# Substitutions in a minibinder against a DUF2441 domain-containing protein

The target was a DUF2441 domain-containing protein from Enterobacteriaceae.

Target sequence: MRYVASIGHETAKHFCTYVRELIWESVRTSEFPELPSRQKCIWLTKGEDNLHYWIERLGRPAEQITVFKVLPDGRMHTTSETHLSGDAESYLESVEKSRRYWRGEIDNPLHQEILFEGTMLVESKVSI

Starting binder sequence: MRIRATRDELAALVDEMPDDDDLDAVYAVVALVRTPDGRPVLPAGPPIRVSDDGTYYDPPPPAR

Predicted complex (target, then binder):
Amino acid sequence: MRYVASIGHETAKHFCTYVRELIWESVRTSEFPELPSRQKCIWLTKGEDNLHYWIERLGRPAEQITVFKVLPDGRMHTTSETHLSGDAESYLESVEKSRRYWRGEIDNPLHQEILFEGTMLVESKVSI
Amino acid sequence: MRIRATRDELAALVDEMPDDDDLDAVYAVVALVRTPDGRPVLPAGPPIRVSDDGTYYDPPPPAR
Repeated sequence: MRYVASIGHETAKHFCTYVRELIWESVRTSEFPELPSRQKCIWLTKGEDNLHYWIERLGRPAEQITVFKVLPDGRMHTTSETHLSGDAESYLESVEKSRRYWRGEIDNPLHQEILFEGTMLVESKVSI
Repeated sequence: MRIRATRDELAALVDEMPDDDDLDAVYAVVALVRTPDGRPVLPAGPPIRVSDDGTYYDPPPPAR
């Protein structure tokens, strides 16, 4: 029972995340094709407060985190993580959330995320 | 020194880049681990941005 319930929960969360990402990529290709794909991009941070927010958000041991200072050269999209959801939702709700995400709607710049596709001039590492 | 890199080339630069303390710039934050011989590589498992509650995304899992 515990084994089956634990696997069922993890599997459902995985599928919900997977389905969301498929819906959101479909909306991007149909309505926002000029924007970077979440499936191919790297995420960037800008400024000290946003950098520290995302380091904390990742929750990895400090020895696993490397921070590169970069000059990006490519396609960039600034938006907010607040549009993401782990909860099951209707298809239409997911599409509507994705449109807000692709329009770059941000309520709190501290929590912004930056999608990037292209090359970077890597200048240095930042000690954390 | 500046080195042009794509996303997939960043791990190789960990030991080549000088340290810096400039905190008013653009940064790429990468999770990396070291092999027993000290070489930096991507960690096993999910990518560096993981969301368990859907407020923070992760890429689709690799095909099995």

All structures and binding outcomes described here were computed predictions, not experimental measurements.

## M17I

In the starting design, which served as the first reference, binder loop residue M17 lay against target F68, V122, E123, S124 and K125. With M17I, predicted binding went down, and the substitution was discarded. The mutant could not be placed reliably on the target. Shorter, β-branched isoleucine may have been unable to span the surface covered by flexible methionine.

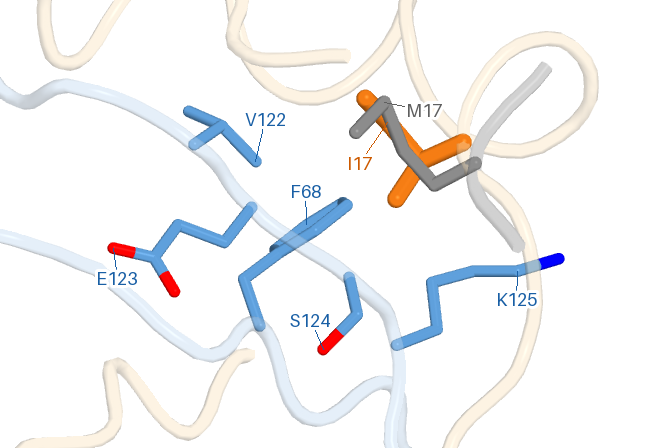
Binder substitution M17I, with the old side chain in gray, the new one in orange and target F68 and V122 to K125 in blue. Each close-up shows one of several predicted models, with close polar atoms joined by dashes; the text counts only contacts that most of the models share.

## P60R

Binder loop residue P60 had no persistent contact with the target. Mutant P60R was predicted to behave much like the reference and was not retained. The arginine only grazed target Y18, probably too lightly to matter.

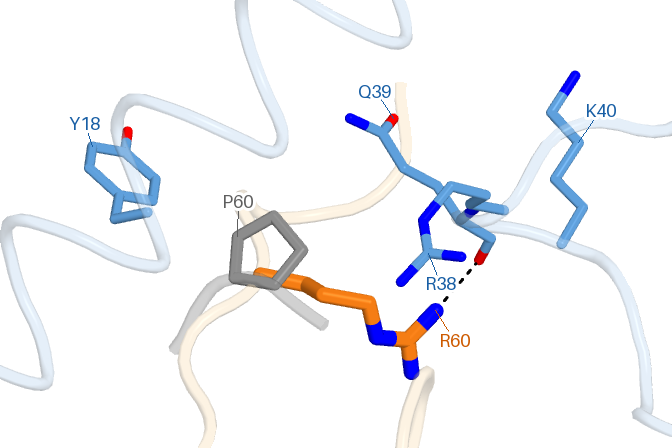
Binder substitution P60R with target Y18, R38, Q39 and K40.

## V29A/P59T/P60R

V29, in the binder's second strand, rested on target V67, whereas loop residues P59 and P60 had no steady partners. The computed outcome of V29A/P59T/P60R was a more stable complex, and this mutant became the reference.

The binder shifted, and its A29 formed a backbone hydrogen bond with target F68. Binder T59 brushed target R60, while the binder's own R60 approached the like-charged target R20 and R57. A smaller side chain at position 29 may have let the strand settle differently, but only P60R had been tested alone, so the source of the gain was unresolved.

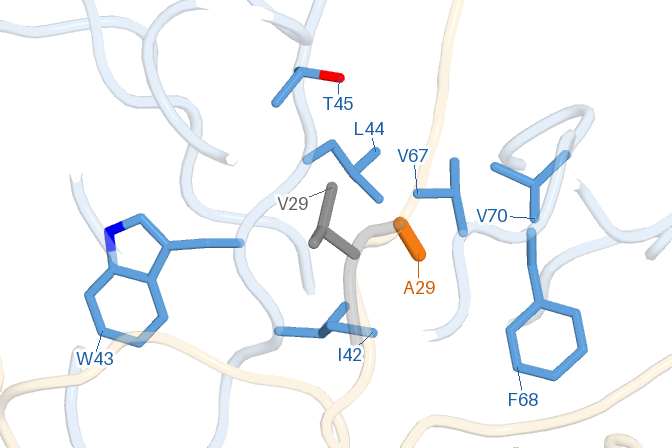
Binder substitution V29A with target I42 to T45, V67, F68 and V70.

## G45S

Binder loop residue G45 made marginal contact with target W43. Predicted binding stayed about the same with G45S, and the reference was kept. Serine touched W43 just as lightly, suggesting that a small polar side chain added little here.

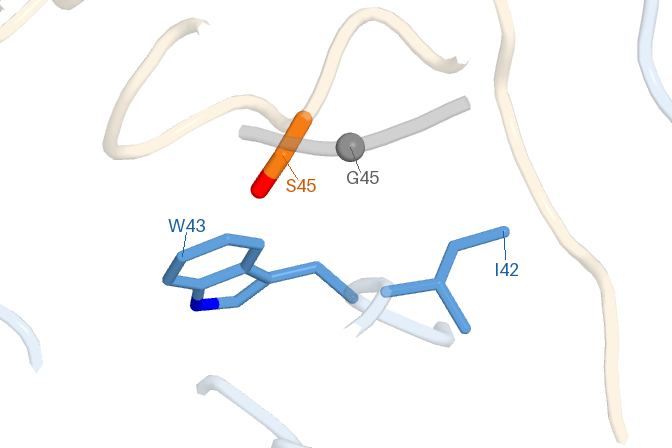
Binder substitution G45S with target I42 and W43.

## R2K/M17Y/R60W

Binder R2 contacted target L121 and formed a salt bridge with E123. Binder M17 covered target F68 and V122 to K125, and binder R60 lay near target R20 and R57. Mutant R2K/M17Y/R60W behaved as a compromised binder in the prediction and was dropped.

K2 preserved the salt bridge, Y17 kept most of the methionine's contacts and hydrogen-bonded to the target V122 backbone, and W60 reached target Y18 and Q39. However, the binder moved and lost the salt bridge from its R4 to target D73 and the backbone bond from its P18 to target K125, which may have outweighed the additions.

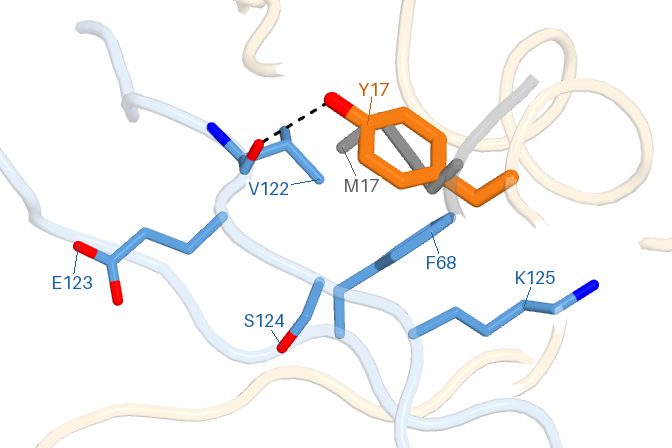
Binder substitution M17Y with target F68 and V122 to K125.

## D20R

Binder loop residue D20 formed a salt bridge with target K69, a hydrogen bond with S124 and a backbone bond with K125. The modelled outcome of D20R was a strongly destabilized complex, and the reference stood. No dependable binding geometry emerged. A long, positive side chain was probably a poor match for a site flanked by target lysines.

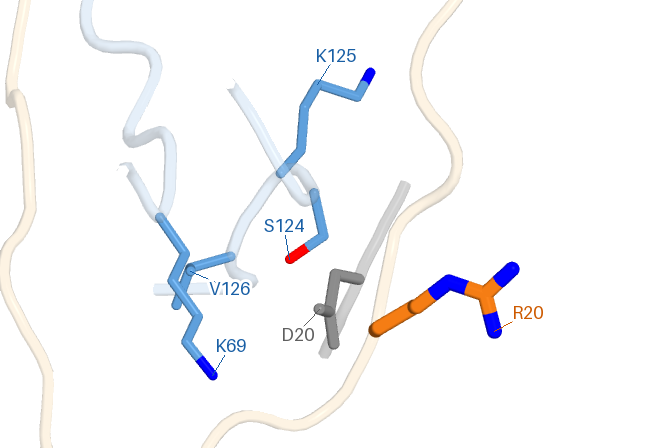
Binder substitution D20R with target K69, S124, K125 and V126.

## I3R/R60L

I3, in the binder's first strand, paired through its backbone with target V122, and binder R60 sat near target R20 and R57. Predicted binding fell with I3R/R60L, and neither substitution was kept. R3 maintained the backbone bond, while L60 found no lasting partner. The binder shifted, exchanging several polar contacts, but these changes did not clearly explain the decline.

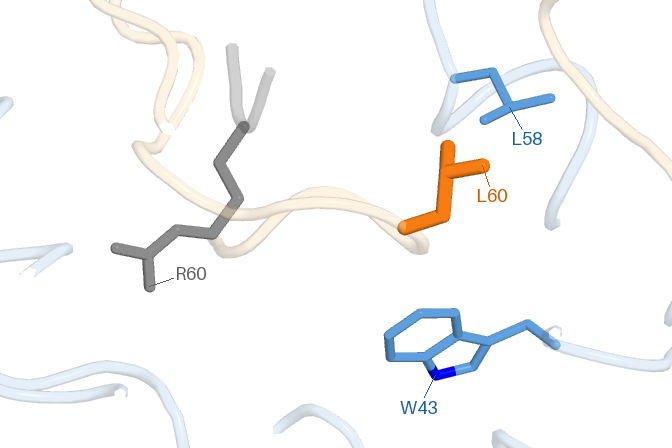
Binder substitution R60L with target W43 and L58, the old binder superimposed on the new pose.

## L10V/Y56L

L10, in the binder's first helix, sat against target F68 and M120, and binder loop residue Y56 contacted target H14. Mutant L10V/Y56L was predicted to be a severely compromised binder and was rejected. Its position on the target was uncertain. Valine may have been too short to fill the hydrophobic site, although loss of the tyrosine could also have contributed.

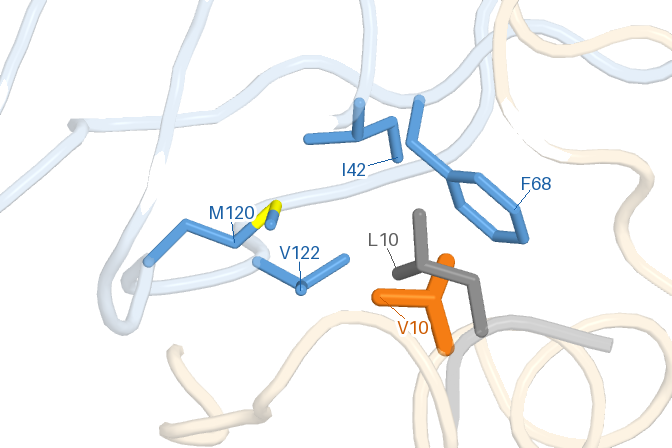
Binder substitution L10V with target I42, F68, M120 and V122.

## L10V/G54Y/Y56S

This mutant again altered binder L10 (on target F68 and M120) and Y56 (on target H14), together with the unengaged loop residue G54. The computed outcome of L10V/G54Y/Y56S was a less stable complex, so the reference was unchanged.

In a shifted arrangement, V10 reached target F68 but not M120, and neither Y54 nor S56 engaged the target. This was consistent with a need for leucine's reach, but both L10V mutants also lacked Y56, so the effects could not be separated.

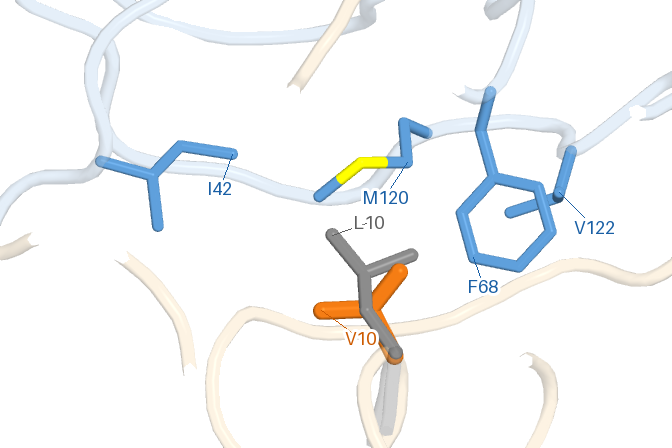
Binder substitution L10V in the triple mutant, with target I42, F68, M120 and V122.

## M1H/V26Y/G54H

Among these binder loop residues, M1 skimmed target V122 and E123, V26 lay on target K46 and shared a backbone bond with G47, and G54 had no steady contact. Predicted binding dropped sharply with M1H/V26Y/G54H, and the mutant was discarded. It gave no reliable bound structure. Crowding by tyrosine at position 26, the most engaged of these sites, was a plausible but unproven cause.

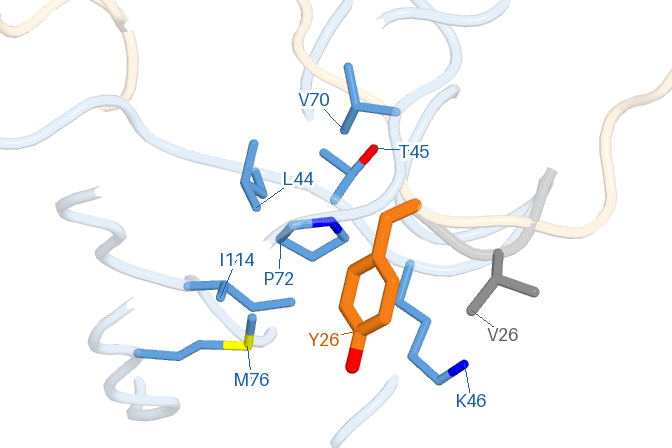
Binder substitution V26Y with target L44, T45, K46, V70 and P72.

## A28L/R34Y/A44W

In the binder's second strand, A28 hydrogen-bonded through its backbone to target T45 and touched L51, while R34 grazed target Q64. Binder loop residue A44 lightly contacted target C41 and I42. Mutant A28L/R34Y/A44W behaved as a weaker binder in the prediction and was set aside.

L28 moved to target K46, V70 and P72, Y34 rested on Q64, and W44 met W43, W54 and L58. Binder A29 took over the backbone bond to target T45. The bulkier side chains thus found partners, but the strand's pairing changed, and the contacts alone did not account for the loss.

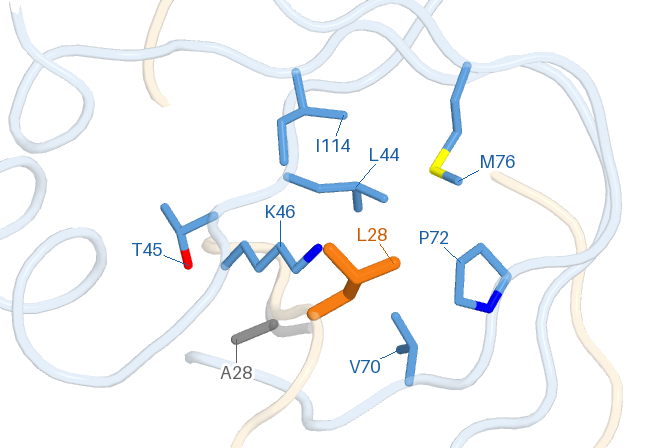
Binder substitution A28L with target L44, T45, K46, V70 and P72.

## D15W/A25K/A29M

Binder helix residue D15 brushed target K125, loop residue A25 contacted target K69, and strand residue A29 paired with the target F68 backbone. The predicted outcome of D15W/A25K/A29M was a destabilized complex, and the reference was kept.

W15 made no persistent contact, and K25 only grazed target K46. As the binder shifted, M29 bonded to the target T45 backbone and lodged among K46, G47, L51, V67 and V126. Extra bulk on the strand, or added positive charge near target lysines, may have been unfavorable.

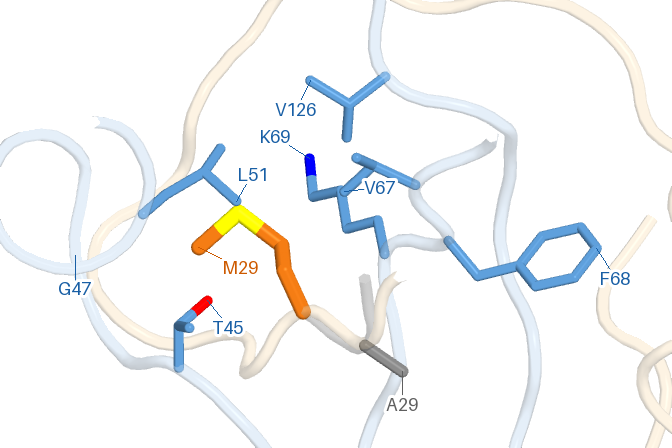
Binder substitution A29M with target T45, G47, L51, V67, F68 and V126.

## D20H/A25W/P46L

In the binder's loops, D20 engaged target K69, S124 and K125, A25 touched target K69, and P46 lay on target W43. Computed binding went down with D20H/A25W/P46L, which was not carried forward.

W25 spread across target E48, L51, K69 and V126, and L46 contacted W43, W54 and E113. H20 retained only the backbone bond to target K125. As with D20R, removing negative charge near the target lysines may have been costly, although that change was not isolated here.

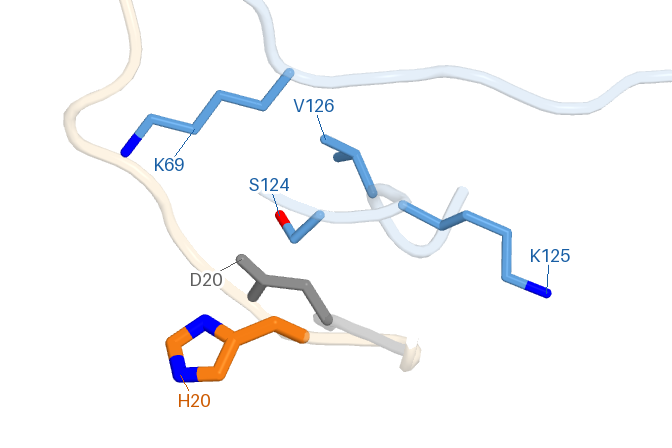
Binder substitution D20H with target K69, S124, K125 and V126.

## A25S/V26S

Binder A25 rested on target K69, and V26 contacted target K46 and the G47 backbone. Mutant A25S/V26S was predicted to be an improved binder and became the reference.

Both serines made only light contact, S25 with target G47 and E48, and S26 with K46. The binder repositioned so that its Y27 took over the backbone bond to target G47 and lay against L51 and K69, while its D19 lost a salt bridge to target K125. Small polar residues probably suited this charged surface and allowed the neighboring tyrosine to seat, though neither serine was tested alone.

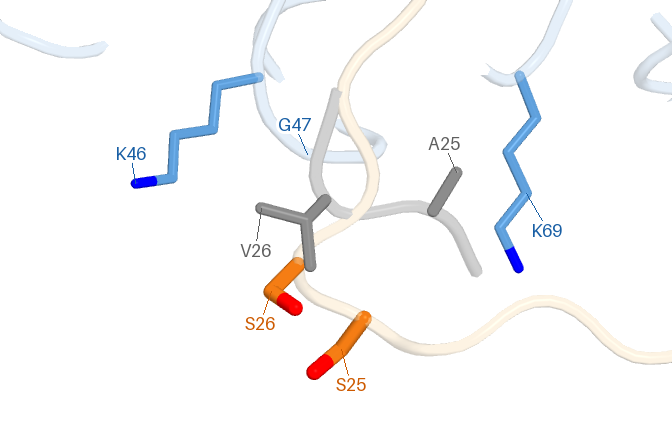
Binder substitutions A25S and V26S with target K46, G47 and K69.

## R4E/R60E

R4, in the binder's first strand, formed a salt bridge with target D73 and a hydrogen bond with T119. Binder R60 lay near target R20 and bonded through its backbone to R57. The modelled outcome of R4E/R60E was a less stable complex, and the mutant was dropped.

E4 merely skimmed target T119, M120 and L121, and E60 had no steady partner. Binder R34 also lost contacts with target R60 and Q64. Charge reversal opposite target D73 was a likely contributor, though it could not be separated from R60E.

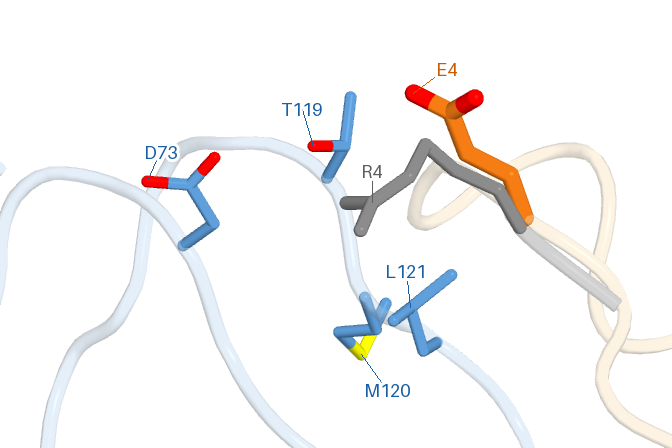
Binder substitution R4E with target D73, T119, M120 and L121.

## L13Q/A44V

Binder helix residue L13 lay against target F68 and V122, and loop residue A44 grazed target W43. Predicted binding fell steeply with L13Q/A44V, leaving the reference in place.

V44 made firmer contact with target W43, but Q13 scarcely reached F68 and no longer touched V122. Binder Y27 also lost contact with target V126. Placing a polar amide on a hydrophobic patch seemed the likelier cause, although A44V could not be excluded.

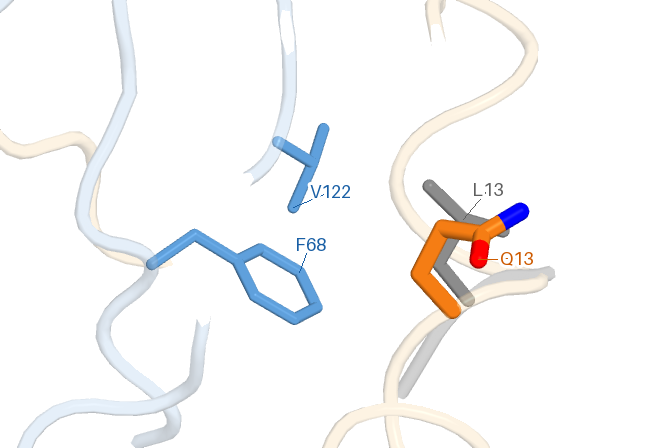
Binder substitution L13Q with target F68 and V122.

## I3R/M17F/T59P

Binder I3 paired with the target V122 backbone, M17 covered target F68 and V122 to S124, and T59 was unengaged. Mutant I3R/M17F/T59P behaved as a poorer binder in the prediction and was rejected.

R3 kept its backbone bond, F17 occupied the methionine's site and added target K125, and P59 met target W43. As in the mutant containing M17Y, binder R4 lost its salt bridge to target D73 and binder P18 its backbone bond to target K125. This recurrence suggested that an aromatic ring at position 17 disturbed the surrounding interface.

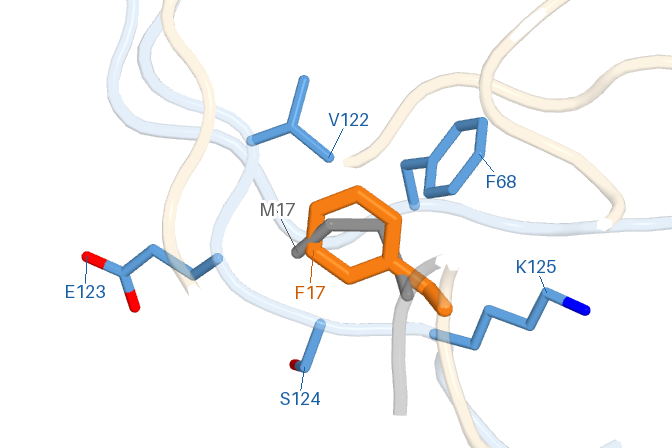
Binder substitution M17F with target F68 and V122 to K125.

## D19V

Binder loop residue D19 made only glancing contact with target K125. The computed outcome of D19V was a stabilized complex, and the substitution was retained.

V19 rested against target K125 and binder P46 gained contact with target W43, although binder D20 lost its interactions with target S124. Because the earlier salt bridge at position 19 was already gone, valine probably sacrificed little while offering a nonpolar surface to the lysine's aliphatic stem.

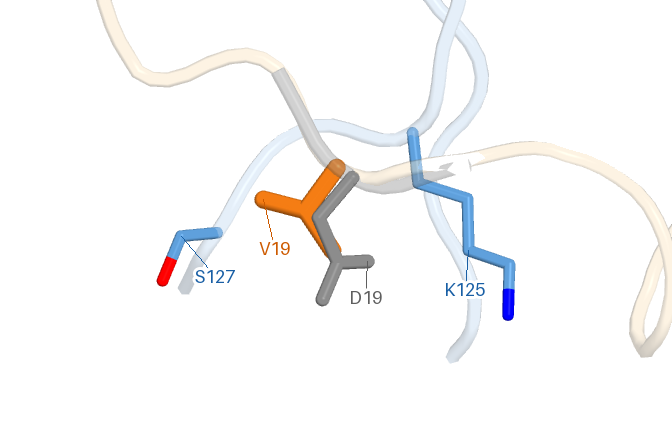
Binder substitution D19V with target K125 and S127.

## D19V/A25S/V26S/V29A/P59T/P60R

The best design overall combined these retained substitutions. It was predicted to bind far better than the starting design, with a confidently modelled interface.

Final binder sequence: MRIRATRDELAALVDEMPVDDDLDSSYAAVALVRTPDGRPVLPAGPPIRVSDDGTYYDTRPPAR

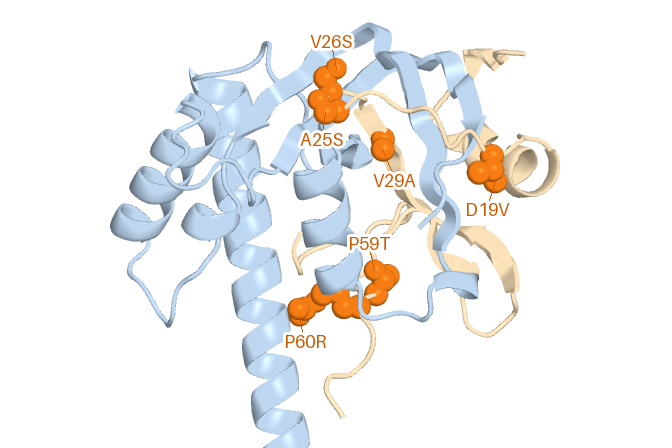
The final complex, with the target in pale blue, the binder in pale orange and side chains differing from the start as orange spheres.

The predictions favored hydrophobic coverage of target F68, M120 and V122, supplied by leucines at binder positions 10 and 13 and a flexible methionine at 17. Backbone pairing held the binder around this patch: binder I3 and A5 bonded to target V122 and M120, while binder A28, A29, V30, L32 and R34 bonded to target V70, T45, F68, T66 and Q64, respectively. Small residues at binder positions 25, 26, 28 and 29 accompanied the best arrangement, with binder Y27 seated against target L51, K69 and V126.

The favored design also placed positive side chains at binder positions 2 and 4 opposite target E123 and D73, and valine at 19 against target K125. Aspartate was preferred at binder position 20, although only its backbone bond persisted in the final model.

The predictions argued against isoleucine at binder position 17 and arginine at 20. Less certainly, because the substitutions came in combinations, they disfavored a shorter residue at 10, a polar one at 13, aromatics at 17, an acid at 4 and added bulk at 25, 26, 28 or 29. Larger side chains often gained contacts without improving predicted binding.